# An antibody Fv against the mannose receptor lectin domain

A loop lysine, with its long, positively charged side chain, marks this site on a C-type lectin domain of mouse macrophage mannose receptor 1. Nearby lie a short helix and several exposed hydrophobic residues. All structures and binding effects described here were predicted by computation, not measured.

Target sequence: LTGILYQINSKSALTWHQARASCKQQNADLLSVTEIHEQMYLTGLTSSLSSGLWIGLNSLSVRSGWQWAGGSPFRYLNWLPGSPSSEPGKSCVSLNPGKNAKWENLECVQKLGYICK

Starting Fv: VH: EVQLVESGGGLVQPGGSLRLSCAASGFTLDDFFMDWVRQAPGKGLEWVADVHSQVNLKIYNQRFKGRFTLSVDRSKNTLYLQMNSLRAEDTAVYYCARESEKDAPLDYWGQGTLVTVSS VL: DIQMTQSPSSLSASVGDRVTITCKASQDIYGALAWYQQKPGKAPKLLIYSSYKLETGVPSRFSGSGSGTDFTLTISSLQPEDFATYYCQQVLESPYTFGQGTKVEIK

Structure prediction before any mutation:
């Protein structure tokens, strides 16, 4: 936890790709969550917010299934009950503070706040 | 109530420079991606660049090889496109446009300003 | 870069005809497609966003469909005011490329 810097961007709503570009310009990437203590920390960090926030989880590669944009291994799960939806085009993932910071897949062109790591 | 008004187009020689302006009213520029799109006479639309001032993100079509730069004057709610090393193929109507709040498409456009690059 | 290819390049049709314009992306764009109408001397006007959602104020005779790489704009009953050039645009990732356009001429 110490030494990891998280930037929460809740004032600007961007598409997933725009949000990633913003993180990359700051020498970061969209958030990856690799284990439960990191998730618990983020749940607390975002607890005052209500709107979904883009994170780095996506299914944009045809062969990879779900993956973190920054390349971290995808092993830890924190899906909202009923997610991921199998609907076509819902290939980008939000963290939902109002729903205990659980994850939901959405259309990538939706405009949300975002978390950089 | 949303309005975008481009200006600064005109005739310029190859190798010259020109700065286009886009004055916005009815909304705050800082809250949106703002785009430039161009259209050569009789041709289709070509995306040039966009900027979001609040997150300080500028994205350029690499096709223009760094010849174009964006800036914003927040006090005047005005977007600029600085065009350098102009070539004949840069002759076009240049539109300023705003990205939608909902999704990514361009929901408000200005009237365009014509840039002509010829000897 | 994602290439967007429209077909046909132009068409002529009568008032009342059903008109279909297609747009093909060089890779999956996950429904991130917009359609615009442009009349001569005017700026483009947004018709459809997210491949199928109708922009406010756009007549219901316009509809969009498709997924993956293949997308369609349909005008169910062509009206005289629909004479224009139509463009698709992928809005997934920069550069946000447009199709080359489809000119619709009314007899």
């Amino acid at each position: 936890l110490t030494g990891i810097l998280y930037q929460i961007n809740s004032k600007s709503a961007l598409t997933w790709h725009q949000a990633r570009a913003s993180c990359k310009q700051q020498n970061a990437d969209l958030l990856s969550v690799t284990e439960i203590h990191e998730q618990m920390y983020l749940t607390g960090l975002t607890s005052s917010l209500s709107s979904g926030l883009w994170i780095g989880l996506n299914s944009l590669s045809v062969r990879s299934g779900w993956q973190w944009a920054g390349g971290s291994p995808f092993r830890y799960l924190n899906w909202l009950p009923g997610s991921p939806s199998s609907e076509p085009g819902k290939s980008c993932v939000s963290l939902n503070p109002g729903k205990n910071a659980k994850w939901e897949n959405l259309e990538c062109v939706q405009k949300l706040g975002y978390i950089c790591k | 109530e949303v309005q975008l008004v481009e200006s600064g187009g005109g005739l310029v020689q190859p190798g010259g420079s020109l700065r286009l302006s886009c004055a916005a009213s009815g909304f705050t520029l800082d809250d949106f991606f703002m785009d430039w799109v161009r259209q050569a006479p009789g041709k289709g639309l070509e995306w040039v660049a966009d900027v979001h001032s609040q997150v300080n993100l500028k994205i350029y079509n690499q096709r223009f090889k760094g010849r174009f730069t964006l800036s914003v004057d927040r006090s005047k709610n005005t977007l600029y496109l600085q065009m350098n090393s102009l070539r004949a193929e840069d002759t076009a109507v240049y539109y300023c446009a705003r990205e939608s709040e909902k999704d990514a498409p361009l929901d408000y456009w200005g009237q365009g300003t014509l840039v002509t690059v010829s000897s | 870069d994602i290439q967007m290819t429209q077909s046909p390049s132009s068409l002529s049709a009568s008032v009342g005809d059903r008109v279909t314009i297609t747009c093909k992306a060089s890779q999956d764009i996950y429904g991130a497609l917009a359609w615009y109408q442009q009349k001569p001397g005017k700026a483009p006007k947004l018709l459809i966003y997210s491949s199928y959602k109708l922009e406010t104020g756009v007549p219901s005779r316009f509809s969009g469909s498709g997924s993956g790489t293949d997308f369609t704009l349909t005008i169910s009953s062509l009206q005289p005011e629909d004479f224009a050039t139509y463009y698709c645009q992928q809005v997934l990732e920069s550069p946000y490329t447009f199709g080359q356009g489809t000119k619709v001429e009314i007899k």

Numbering is sequential along each chain. Antibody residues are labelled heavy or light, and all others are the target's. Each mutant was compared with the baseline, the best design up to that point.

Initially, heavy Glu99 formed a salt bridge with that lysine, Lys111, and a hydrogen bond with Gln18. Heavy CDR-H2 lay across Leu14 and the helix, while the light chain reached His17, Leu60 and Glu107.

## Light Y30F and light V91D

This pair was computed to be strongly unfavorable, and no reliable pose emerged. Light Tyr30 had packed against Leu60 and Ser91 and hydrogen-bonded to the Leu60 backbone, a bond phenylalanine cannot make. Light Asp91 introduced a charge where valine had grazed Val109. Either mutation could have been responsible.

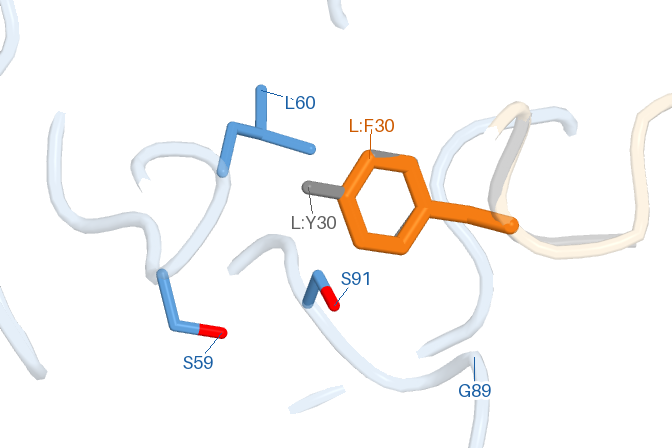
Light Y30F overlaid on the baseline pose near Leu60 and Ser91, with the old side chain gray, the new one orange and target residues blue. Dashes in these pictures mark polar contacts in a single prediction; the description keeps to bonds found in a majority of the models.

## Heavy I59H

Histidine here was predicted to be highly deleterious. Heavy Ile59 had only brushed Ala21, and the mutant could not be placed confidently, so the contacts do not explain the loss.

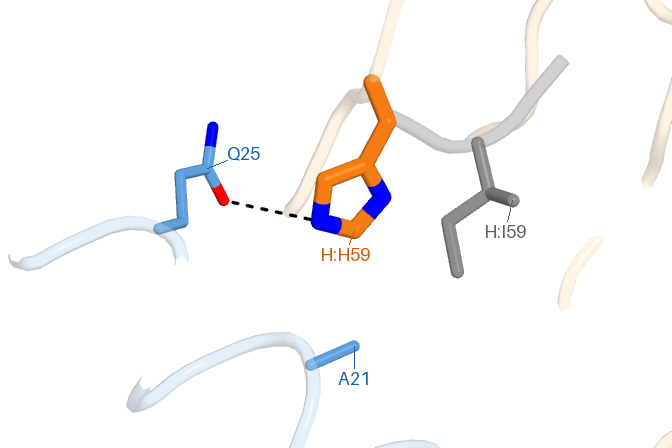
Heavy I59H beside Ala21 and Gln25.

## Heavy H52V

The computed effect of heavy H52V was very unfavorable, leaving the binding mode uncertain. Heavy His52 had rested against Leu14. Valine is hydrophobic but short and branched, and may have been unable to replace the flat ring.

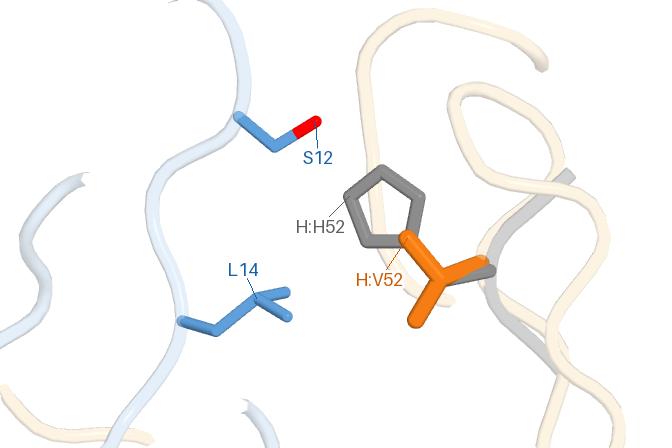
Heavy H52V near Ser12 and Leu14.

## Light A32R and light L92G

Together these were predicted to be severely deleterious, with no dependable pose. Light Ala32 had sat just within reach of Val109, where arginine may have been too bulky. Light Leu92 had packed on His17 and bonded to it through the main chain. Glycine removed the packing side chain and probably loosened the loop.

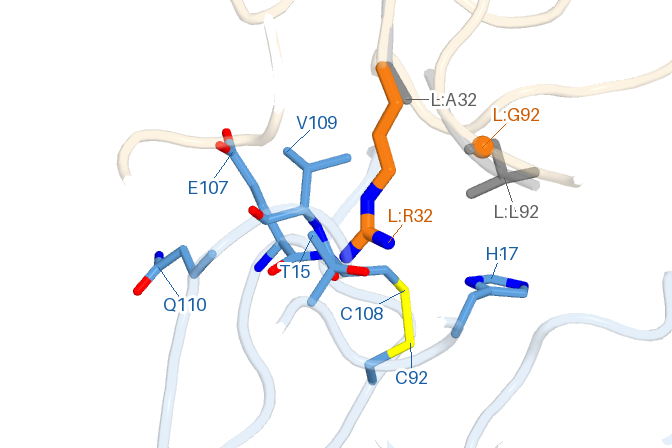
Light A32R and L92G overlaid on the baseline pose near His17 and Val109.

## Heavy L57S and light L92S

The two serines were computed to be strongly unfavorable and gave no trustworthy complex. Heavy Leu57 had covered Ala21, Ser22 and Gln25, and light Leu92 had covered His17. Small polar residues presumably buried less of the helix, though their separate costs are unknown.

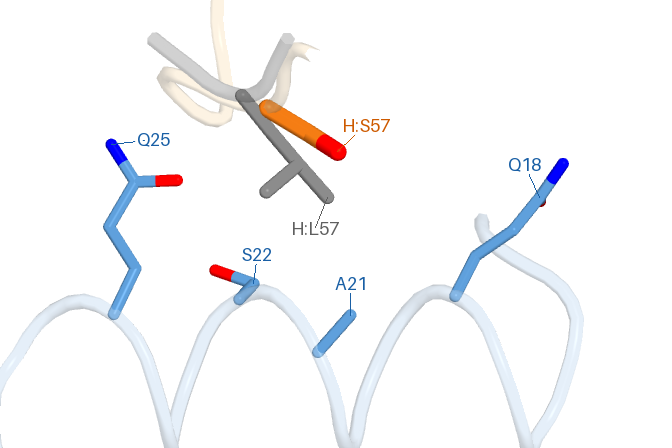
Heavy L57S overlaid on the baseline pose beside Gln18, Ala21, Ser22 and Gln25.

## Heavy L57F and heavy K102L

This combination was predicted to be highly deleterious, and its pose was unresolved. A rigid phenyl ring may have fitted the helix less well than heavy Leu57. Alternatively, heavy Lys102 may have mattered despite only skimming Val109, Gln110 and Lys111.

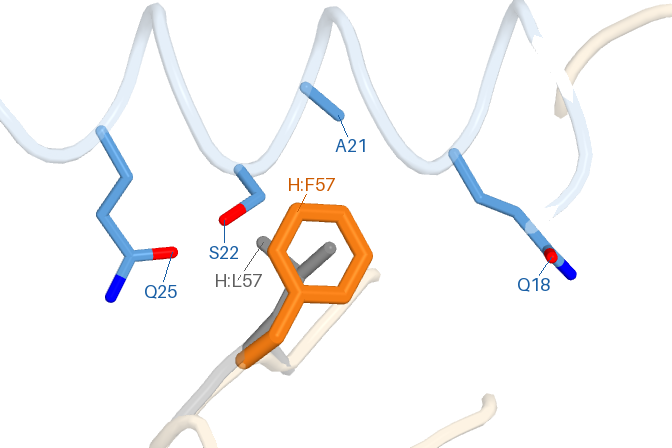
Heavy L57F overlaid on the baseline pose against Gln18, Ala21, Ser22 and Gln25.

## Heavy F32Y and heavy D103S

These mutations were predicted to be beneficial and entered the baseline. Heavy position 32 had no stable target contact before or after. Heavy Asp103 had packed on Val109, whereas heavy Ser103 bonded to Lys111 through its backbone. Heavy Lys102 also gained a main-chain bond with the Lys111 backbone, while light Tyr30 lost its packing on Ser91. Removing a charge beside Val109 may have helped CDR-H3 settle, but neither mutation was tested alone.

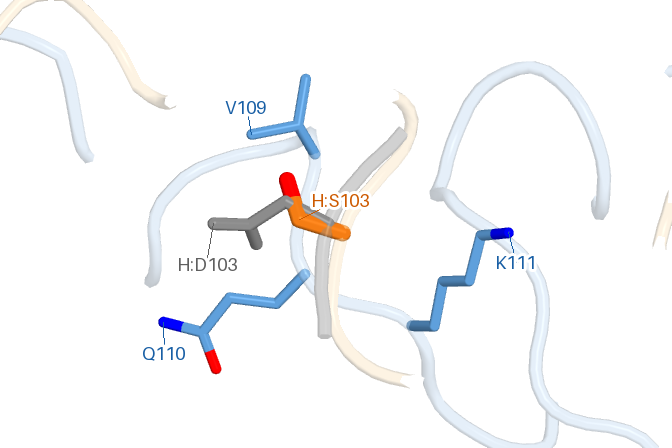
Heavy D103S beside Val109, Gln110 and Lys111.

## Heavy F33M

Methionine was computed to be favorable and was carried forward. Heavy Phe33 had touched Leu14 and Gln18, while heavy Met33 kept only Gln18. Heavy Leu57 now also packed on Gln18, and the backbone bond to Gln25 passed from heavy Asn56 to heavy Lys58. The flexible side chain perhaps let CDR-H2 seat better on the helix.

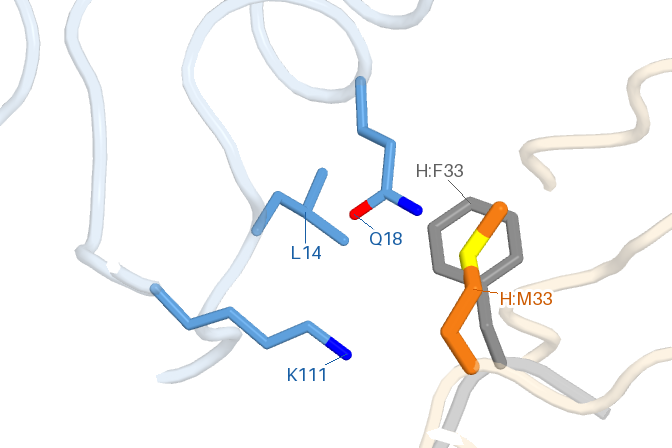
Heavy F33M among Leu14, Gln18 and Lys111.

## Heavy Q54N and light Y30H

The prediction for this pair was beneficial, and both joined the baseline. Shortening heavy Gln54 to asparagine gave up a hydrogen bond to Ser12. Light His30 preserved the tyrosine's packing and bond at Leu60, lay against Ser91, and added a hydrogen bond to that serine. A ring with two polar nitrogens plausibly suited this spot, although the gain belongs to the pair.

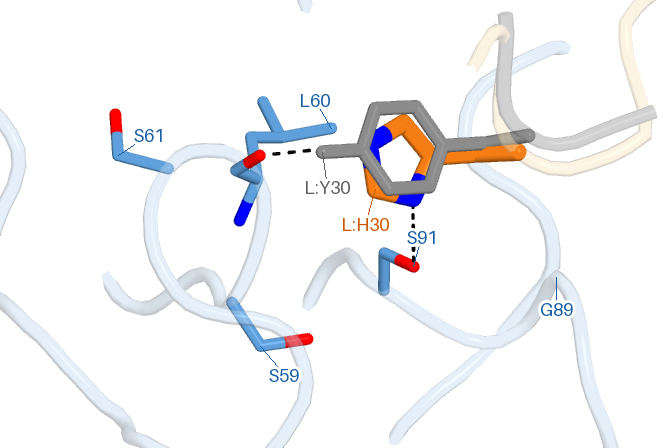
Light Y30H near Ser59, Leu60 and Ser91.

## Heavy S103A

Alanine was predicted to be neutral, so serine stayed. In the current baseline, heavy Ser103 both packed on Val109 and made its backbone bond to Lys111. Heavy Ala103 kept only the packing, suggesting that the bond and the hydroxyl were dispensable.

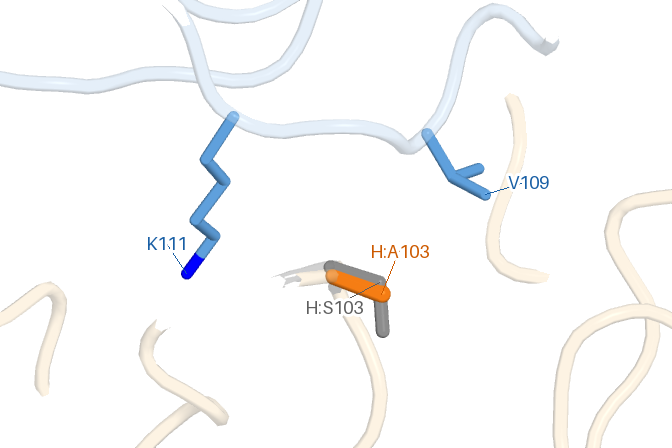
Heavy S103A next to Val109 and Lys111.

## Heavy S103I

The computed effect of isoleucine was negligible, and it was not adopted. It too retained Val109 and lost the bond to Lys111. There was apparently room for a larger hydrophobic group, but no reward for it.

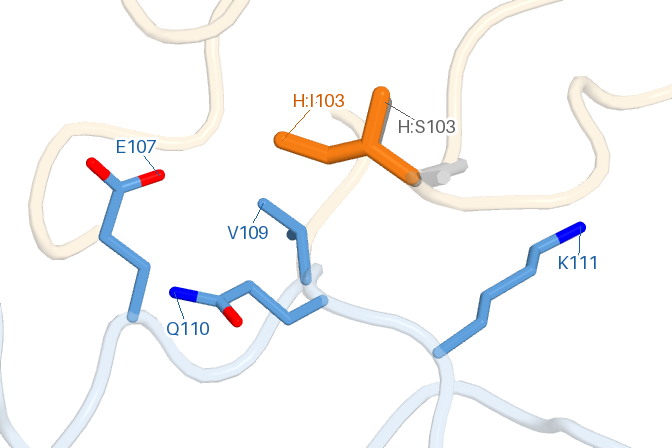
Heavy S103I near Glu107, Val109 and Lys111.

## Heavy L57D

Aspartate was computed to be unfavorable, and the baseline stood. Heavy Leu57 had packed on Gln18, Ala21 and Ser22, but heavy Asp57 only grazed these and Gln25. A short, charged side chain was probably a poor cover for this uncharged helix face.

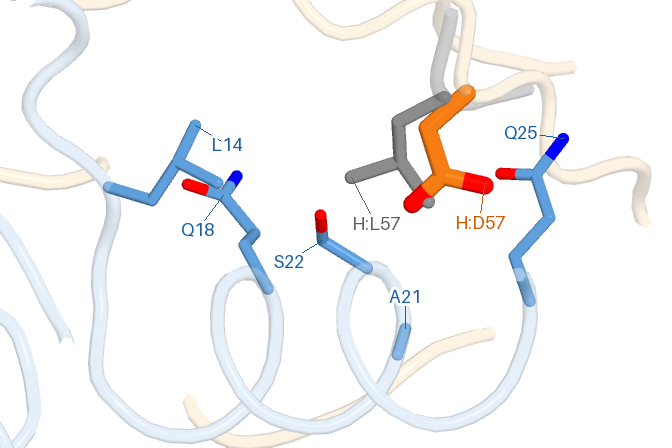
Heavy L57D facing Gln18, Ala21, Ser22 and Gln25.

## Heavy L57I and light V91A

This mutant was predicted to be neutral and was not retained. Heavy Ile57 shifted its packing to Ser22 and Gln25, and light Ala91, like the valine, scarcely reached Val109. Elsewhere, heavy Ser103 lost its bond to Lys111, heavy Ala104 its packing on Val109, and light Ser50 its bond to Glu107. An aliphatic residue of leucine's size seemed sufficient on the helix.

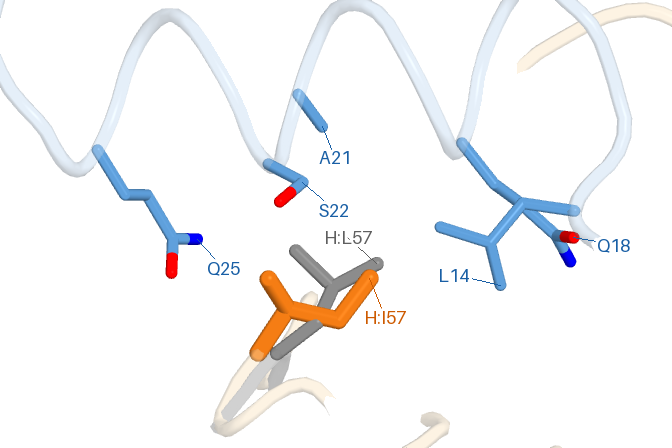
Heavy L57I along Gln18, Ala21, Ser22 and Gln25.

## Heavy S103T and light Y96K

These two were computed to make little difference, leaving the baseline unchanged. Heavy Thr103 held the backbone bond to Lys111 but no longer packed on Val109. Light position 96 stayed marginal to Gln18 as either tyrosine or lysine, which may explain the tolerance.

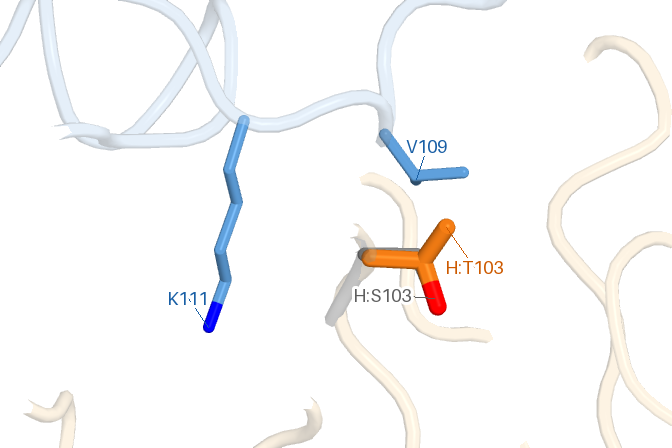
Heavy S103T beside Val109 and Lys111.

## The resulting design

The best design carried heavy F32Y, F33M, Q54N and D103S with light Y30H. It was predicted to be far more favorable than the start, with a confidently modelled interface.

Final Fv: VH: EVQLVESGGGLVQPGGSLRLSCAASGFTLDDYMMDWVRQAPGKGLEWVADVHSNVNLKIYNQRFKGRFTLSVDRSKNTLYLQMNSLRAEDTAVYYCARESEKSAPLDYWGQGTLVTVSS VL: DIQMTQSPSSLSASVGDRVTITCKASQDIHGALAWYQQKPGKAPKLLIYSSYKLETGVPSRFSGSGSGTDFTLTISSLQPEDFATYYCQQVLESPYTFGQGTKVEIK

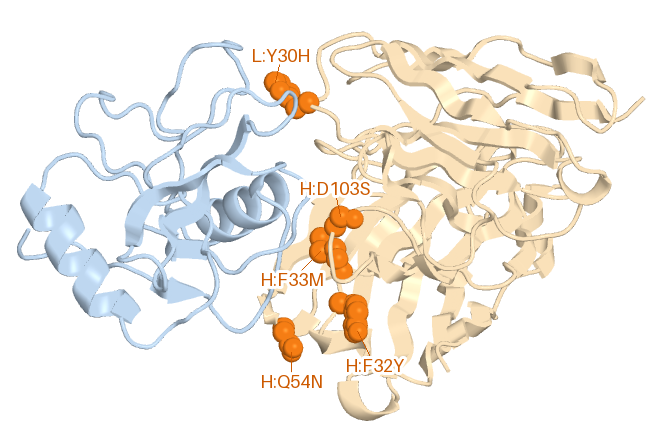
The final complex, with the target pale blue, the Fv pale orange and the mutated side chains as orange spheres.

## What the target wants

On Leu14 and the helix, the predictions favor a ring at heavy 52, flexible methionine at heavy 33, and leucine or isoleucine at heavy 57. At His17, they support keeping light Leu92. At Leu60 and Ser91, they favor a hydrogen-bonding ring at light 30, with histidine in the best design.

The modelled interface also relied on heavy Glu99 at Lys111 and Gln18, the CDR-H3 backbone at Lys111, and light Lys53 at Glu107, though neither charged residue was mutated. Beside Val109, heavy 103 accepted varied uncharged side chains.

The predictions argue against heavy Val52, heavy Asp57 and heavy His59. Serine or phenylalanine at heavy 57, leucine at heavy 102, and light Phe30, Arg32, Asp91, Gly92 or Ser92 also warrant caution, though each was seen only in an unfavorable pair.